# Nanobody recognition of a bacteriocin immunity protein

The target is a bacteriocin immunity protein from Pseudomonadota, possibly a single domain of it.

Target sequence: MTRDELVALVARICNGEDTEDHALLRQAQDATPNGEISDLIYWSKRPMTPEEIVDEALKRGEEWRRIQL

Starting nanobody (VHH), numbered sequentially along the chain: QVQLQESGGGLVQAGGSLRLSCAASERDSFFLAMGWFRQGPGKEREFAAAISDSGGYTYYADSVKGRFTISRDNDKNTVYLQMNSLKPDDTAVYYCAAAKNMSRGYELREGEVDYWGQGTQVTVSS

The predicted pose of the binder on its target:
């Protein structure tokens, strides 16, 4: 999944297009391992754009992998 | 069907500590939020603390901020509430709460809760 495809997927989630079983969120989580993307979508104190959410989730996933001992 | 099981309640003197636990019974227990509400004698049930599904975000009612700490173990679908510096006003039935969905924002609202525990009594004596 490209970054642009992932941004489009997250935009759909932010627009309320996800299913009750979280089909779209699960796809986004699979694409951003250890990125905490559900936290960024649902728990951020300020609204984040889909681009900001994706970039932060990718950053967190990379930082997690680098920190593992 | 998810069942939430609380434990750790009891009687404690003011200034003391208790640790509450809440375990979710089902493997399809993916929740965007879990947390605790409490209901004191003669009061409405009120929010106390919540934690995100990853554990990366926590939120506390002002009345418990700095004294209570919520944490979770996602491998066991278990949420903990460490309660320190307890006061008589903390006396309440504490309810575990879980929400599969929530509005975007950082708050767990009572109306968004899908599953409630049976409650555990915490009594703080002077």
């Amino acid at each position: 999944m490209t970054r642009d495809e992932l941004v489009a997927l997250v935009a759909r989630i932010c627009n309320g297009e996800d299913t009750e079983d979280h089909a779209l969120l699960r796809q986004a989580q699979d694409a951003t391992p250890n990125g905490e993307i559900s936290d960024l979508i649902y728990w951020s104190k300020r609204p984040m754009t889909p681009e900001e959410i994706v970039d932060e989730a990718l950053k967190r996933g990379e930082e997690w992998r680098r920190i593992q001992l | 069907q998810v069942q939430l099981q609380e434990s750790g309640g009891g009687l404690v003197q003011a200034g003391g500590s208790l640790r509450l636990s809440c375990a979710a019974s089902e493997r399809d227990s993916f929740f965007l939020a879990m947390g605790w509400f409490r209901q004191g004698p003669g009061k409405e049930r009120e929010f106390a603390a919540a934690i995100s599904d990853s554990g990366g975000y926590t939120y506390y009612a002002d009345s418990v901020k700095g004294r209570f700490t919520i944490s979770r173990d996602n491998d066991k679908n278990t949420v903990y509430l460490q309660m320190n510096s307890l006061k008589p006003d903390d006396t309440a039935v504490y309810y575990c709460a879980a929400a599969k969905n929530m509005s975007r924002g950082y708050e767990l609202r009572e109306g968004e809760v899908d599953y409630w525990g049976q409650g555990t009594q915490v009594t703080v004596s002077s």

All structures and binding outcomes described here are computed predictions, and none comes from an experiment.

## Variant 1: K100N

K100N, in the nanobody's CDR3 loop, is predicted to leave binding essentially unchanged. The lysine hydrogen-bonds to target H22 through its backbone; asparagine keeps that bond and adds one from its side chain. Meanwhile, binder N101 loses its own bond to H22, so the gain may be little more than an exchange. The starting design remains the running best.

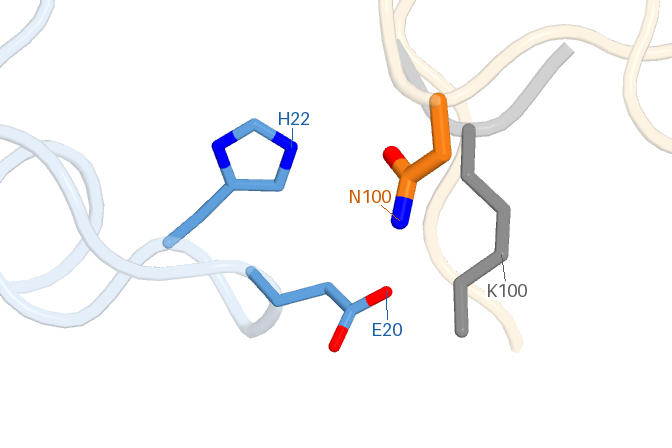
K100N beside target E20 and H22, with the old side chain gray, the new one orange and target residues blue. These views use one predicted model apiece and draw its polar contacts as dashes; the description keeps to bonds found in a majority of the models.

## Variant 2: I51F/D53N

The CDR2 pair I51F/D53N is predicted to impair binding, and neither is kept. Binder I51 only grazes target W43, while D53 hydrogen-bonds to target S38 and lies near the like-charged D39. Asparagine would remove that repulsion, but the complex cannot be modelled reliably, so the loss cannot be traced to either substitution.

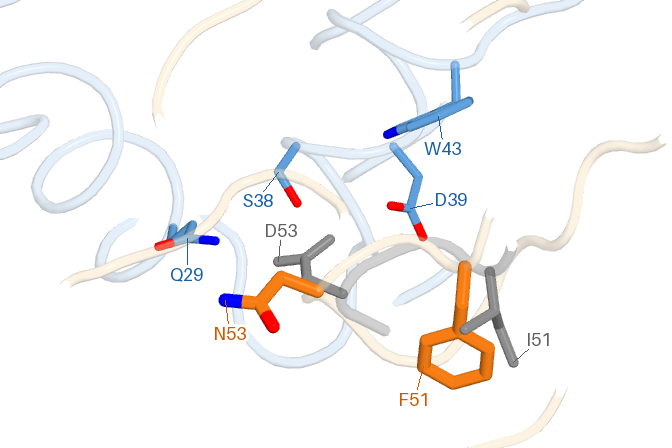
I51F/D53N with target Q29, S38, D39 and W43.

## Variant 3: M102P

On its own, M102P is predicted to impair binding and is set aside. The CDR3 methionine rests against the target's aromatic pair, Y42 and W43, whereas the proline variant yields no trustworthy binding geometry. Proline shortens the side chain and restricts the backbone, which the loop may accommodate poorly in this sequence context.

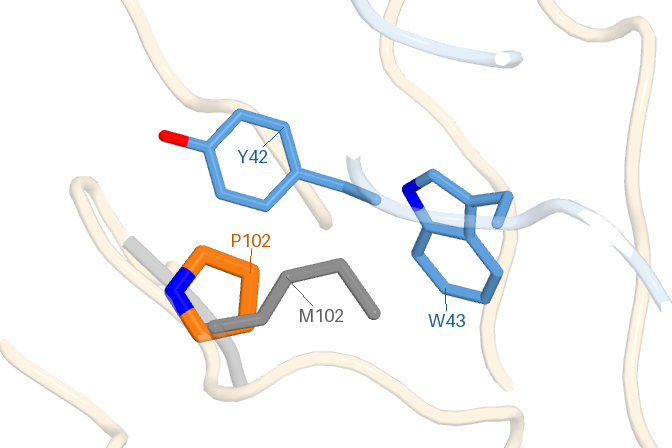
M102P next to target Y42 and W43.

## Variant 4: L32I/N101Q

L32I/N101Q makes no appreciable difference to predicted binding, so the running best stands. In CDR1, isoleucine reproduces the leucine's contacts with target H22 and Y42 and its backbone hydrogen bond to W43. In CDR3, glutamine gives up the asparagine's bond to H22 and merely brushes target T19, E20 and H22. Binder R104 and Y106 also lose some packing, while S54 gains a backbone bond to target D39.

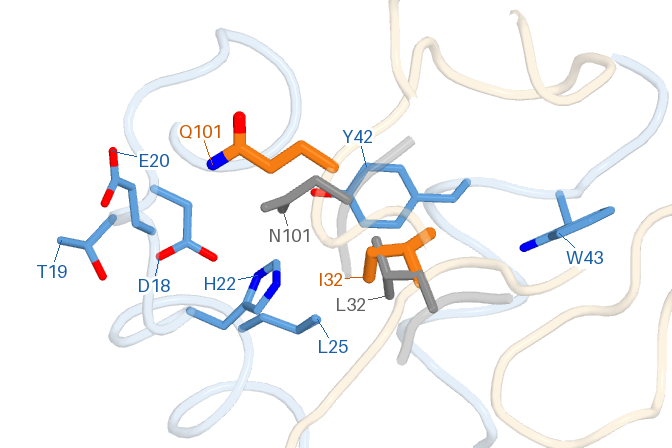
L32I/N101Q with target T19, E20, H22, Y42 and W43.

## Variant 5: S52K/D53F

Introducing S52K/D53F is predicted to impair binding, and the pair is dropped. Binder S52 sits against target W43 and hydrogen-bonds to D39, while D53 bonds to target S38. The variant has no dependable modelled position on the target. Although lysine complements aspartate in charge, these bulky replacements may crowd a site that had held short polar groups.

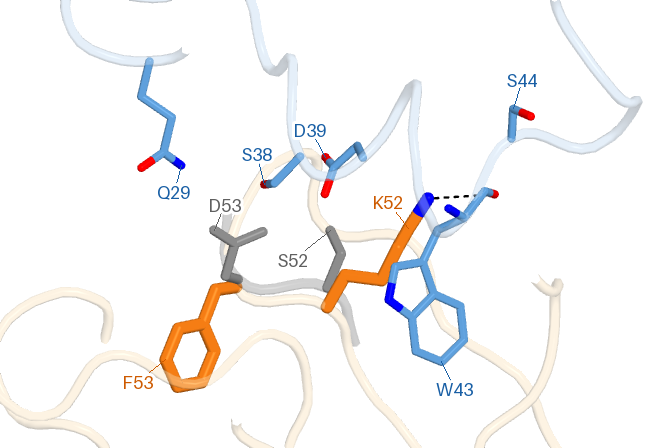
S52K/D53F with target S38, D39 and W43.

## Variant 6: L32V/S54D

L32V/S54D is predicted to impair binding relative to the starting design, which stays the running best. No reliable complex emerges, so any explanation rests on the old contacts. Valine offers less surface than leucine to target H22 and Y42. At binder position 54, aspartate would replace a hydrogen-bond donor to target D39 with a repelling negative charge.

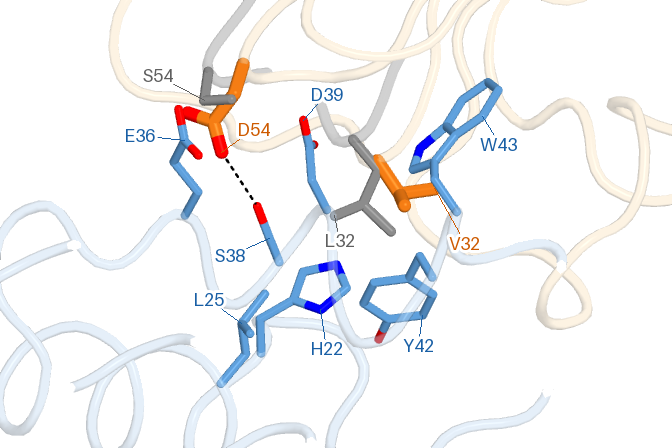
L32V/S54D with target H22, E36, D39 and Y42.

## Variant 7: M102P/Y106R

Together, M102P and Y106R are predicted to impair binding and are discarded. Binder M102 covers target Y42 and W43, and Y106 lies against W43 and K45; the new arrangement is too uncertain to read. Arginine could bring positive charge close to K45, but M102P is already unfavorable alone on this background, so the arginine's part is unknown.

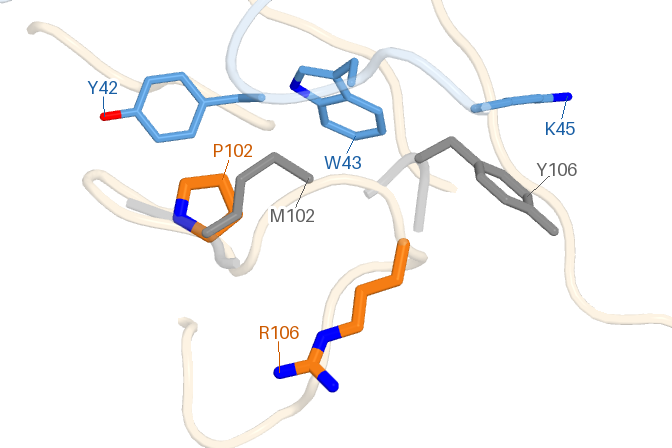
M102P/Y106R with target Y42, W43 and K45.

## Variant 8: L32I/S54Y

L32I/S54Y is predicted to improve binding and becomes the running best. Isoleucine again preserves the leucine's contacts. Where serine simply hydrogen-bonded to target D39, tyrosine lays its ring along E36 and D39, bonds to Q29 and holds D39 through its backbone. Binder D53 and G56 also gain backbone bonds to D39, although R104 and Y106 lose some packing.

The new contacts cluster in CDR2, suggesting a better-seated loop, but the tyrosine is never tested alone.

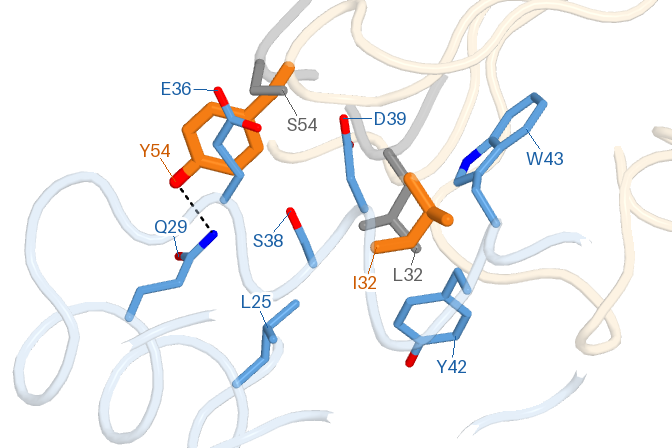
L32I/S54Y with target Q29, E36, D39, Y42 and W43.

## Variant 9: S52T/Y106E

S52T/Y106E is predicted to impair binding severely, and the running best is retained. Binder S52 contacts target D39 and W43, while Y106 leans on target K45 and hydrogen-bonds to its backbone. The variant cannot be placed with confidence. Threonine's extra methyl group might crowd the serine's site, or glutamate might be a poor substitute for the ring despite the nearby lysine.

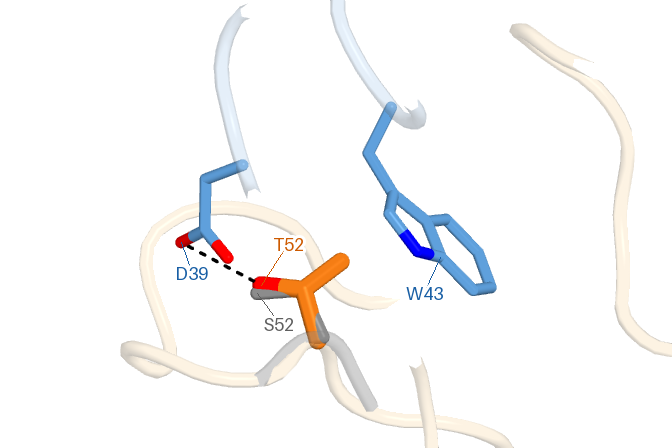
S52T, one of the two substitutions, with target D39 and W43.

## Variant 10: I32V/Y54R

With I32V/Y54R, the changes are predicted to impair binding and are not adopted. Valine keeps the contacts with target Y42 and W43 but no longer reaches H22. Arginine follows the tyrosine along target E36 and D39, yet loses the hydrogen bond to Q29 and forms no salt bridge. Either loss could matter, and an acidic neighborhood evidently does not guarantee an arginine an ion pair.

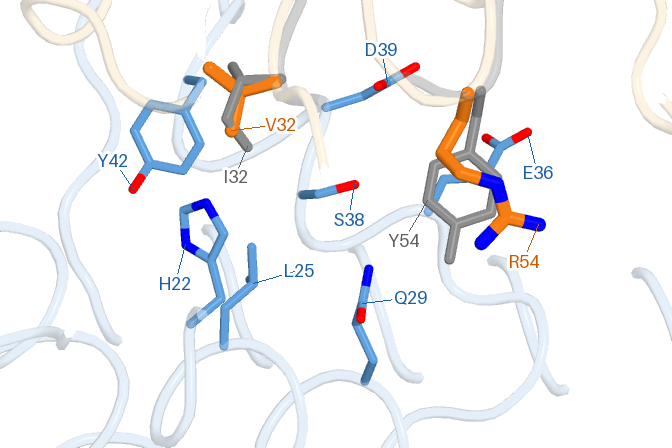
I32V/Y54R with target H22, Q29, E36, D39 and Y42.

## Variant 11: I32P/N101F/Y106F

The triple substitution I32P/N101F/Y106F is predicted to impair binding sharply, and none of it carries forward. Without a credible modelled complex, the causes remain open. Proline lacks an amide hydrogen and could disturb the backbone bond from binder position 32 to target W43. N101F adds bulk where there was only light contact with target H22 and Y42, and Y106F removes a hydroxyl beside target K45.

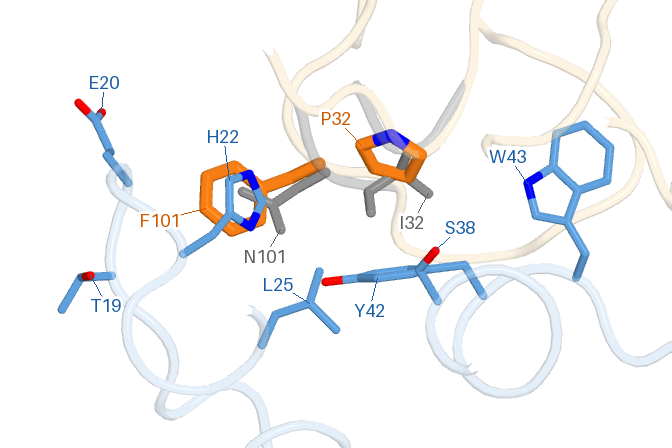
I32P and N101F, two of the three substitutions, with target H22, Y42 and W43.

## Variant 12: A33G

A33G, in CDR1, is predicted to improve binding and joins the running best. The alanine's methyl group presses against target W43, which glycine scarcely reaches. Binder A50 now meets W43 instead, and R104 regains its contact with target Y42, though Y54 loses its bond to Q29.

Because this substitution comes alone, the gain belongs to it. Removing the methyl may let the large indole ring settle more comfortably among its other neighbors.

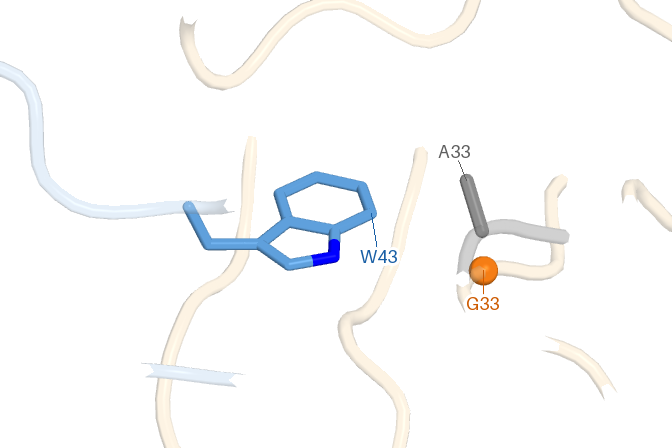
A33G beside target W43.

## Variant 13: I51M/R104M

I51M/R104M is predicted to impair binding greatly, leaving the running best as it was. Position 51 stays in marginal contact with target W43. Binder R104 lies against target C14 and Y42 and hydrogen-bonds to the backbone of I41 and M48. Methionine makes nonpolar contact with target I13, C14, I41 and Y42 but forms no such bonds.

The lost polar anchor is the likelier cause, though an effect of I51M on the nanobody itself cannot be excluded.

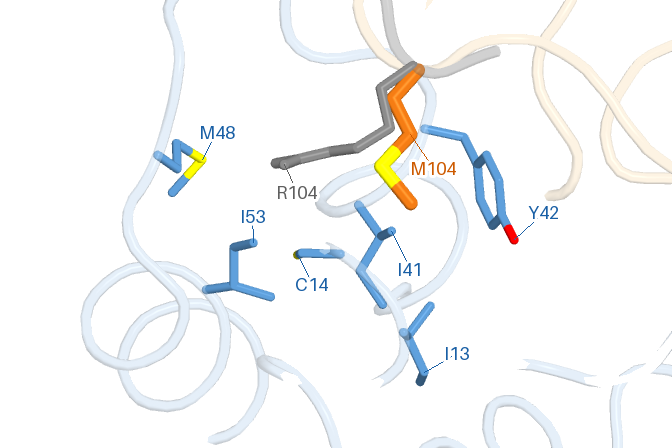
R104M, one of the two substitutions, with target I13, C14, I41, Y42 and M48.

## Variant 14: D53E/G56R

The combination D53E/G56R is predicted to improve binding, and both substitutions are carried forward. Glutamate keeps the aspartate's hydrogen bonds to target S38 and D39 and, being longer, also reaches Q29. Arginine retains the glycine's backbone bond to D39 and adds a salt bridge with target E36, while lying against the like-charged R60. Binder Y54 recovers its bond to Q29.

The enlarged polar network appears to outweigh any repulsion from R60, but the individual contributions cannot be separated.

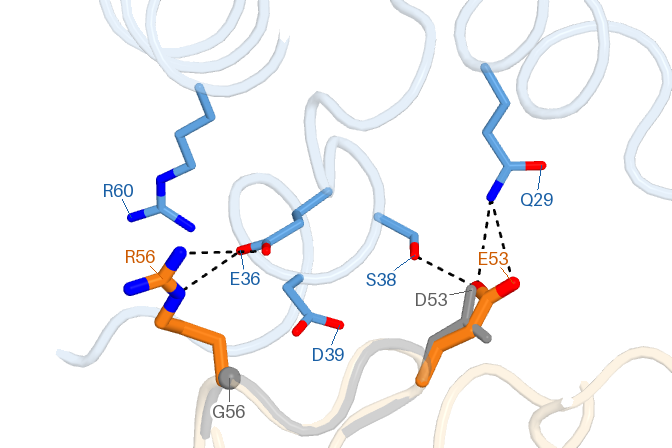
D53E/G56R with target Q29, E36, S38, D39 and R60.

## Variant 15: K100N/Y106H

K100N/Y106H is predicted to improve binding, giving a new running best. Asparagine keeps the backbone bond to target H22 and now nestles against it. Histidine only skims target Y42 and W43, giving up the tyrosine's backbone bond to Y42 and its packing with W43 and K45. Elsewhere, binder I32 reaches target L25 and Y57 bonds to S44, while N101 loses its bond to H22.

These contacts do not readily explain the gain. K100N was neutral in the starting design, but the background has changed, so histidine cannot take sole credit.

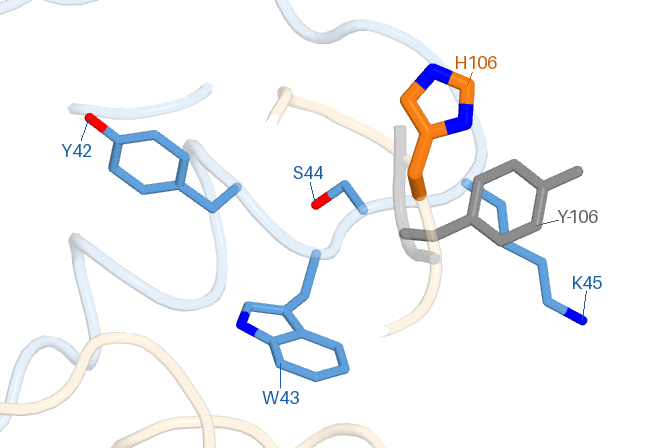
Y106H, one of the two substitutions, with target Y42, W43, S44 and K45.

## Variant 16: A99P/M102P

Predicted binding holds about level with A99P/M102P, and the running best is unchanged. Binder A99 has no consistent target contact, whereas proline there meets target W43. P102 touches both Y42 and W43, where methionine now reached only W43. Binder Y57 trades its bond to target S44 for one to R60, T58 gains a backbone bond to target K45, and I32 loses contact with L25.

M102P, unfavorable earlier, is tolerated here, suggesting that its effect depends on the surrounding sequence.

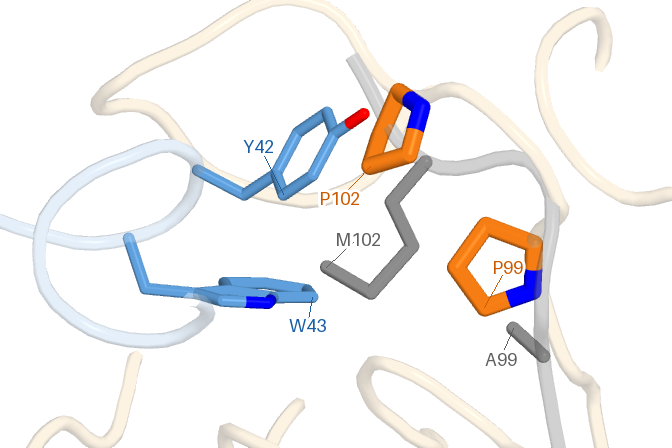
A99P/M102P with target Y42 and W43.

## Variant 17: A99P/N101Q/M102P

A99P/N101Q/M102P is predicted to improve binding, and all three substitutions are kept. The prolines meet target W43 and Y42 as in variant 16, with similar shifts elsewhere, though R104 also loses contact with target C14. Glutamine at binder position 101 rests against Y42, whereas asparagine hardly touched H22.

Only N101Q distinguishes this variant from the previous one, so it supplies the gain in this setting. It brought no such contact in variant 4, which suggests that the remodelled loop is what directs it toward Y42.

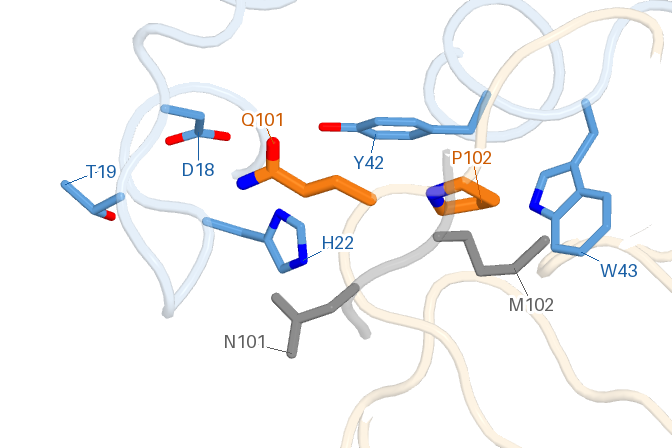
N101Q and M102P, two of the three substitutions, with target H22, Y42 and W43.

## What the target wants from a binder

Variant 17 is the best design overall, carrying L32I/A33G/D53E/S54Y/G56R/A99P/K100N/N101Q/M102P/Y106H. It is predicted to bind far better than the starting nanobody, with a confidently modelled interface.

Final sequence: QVQLQESGGGLVQAGGSLRLSCAASERDSFFIGMGWFRQGPGKEREFAAAISEYGRYTYYADSVKGRFTISRDNDKNTVYLQMNSLKPDDTAVYYCAAPNQPSRGHELREGEVDYWGQGTQVTVSS

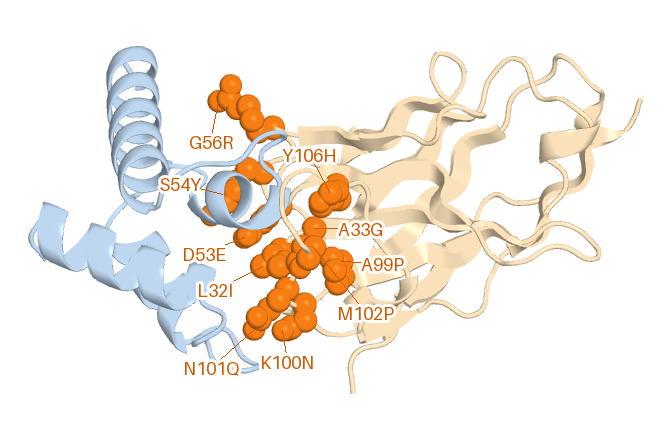
The whole final complex, with the target pale blue, the binder pale orange and side chains that differ from the start as orange spheres.

The predictions favor a close but uncrowded fit around target Y42 and W43. Binder I32, A50, Y57, Y59, P99, Q101 and P102 surround these rings, and glycine at position 33 appears to leave room for W43. The two prolines and Q101 are best treated as a set. At the neighboring target H22, binder F30 and I32 supply nonpolar contact and N100 supplies hydrogen bonds.

Around target Q29, E36, S38 and D39, the predictions favor a polar CDR2: a small serine at 52, glutamate at 53, tyrosine at 54 and an arginine at 56 that can reach E36. In CDR3, they favor keeping R104, which combines packing with hydrogen bonding to the target's backbone. Position 106 does not require extensive contact, since histidine serves there.

The changes to avoid are a purely nonpolar residue at binder position 104, enlargement at 52, valine or proline at 32, and a charged residue at 54 or 106. Each appears only alongside other substitutions in variants predicted to bind less well, so these are cautions rather than isolated effects.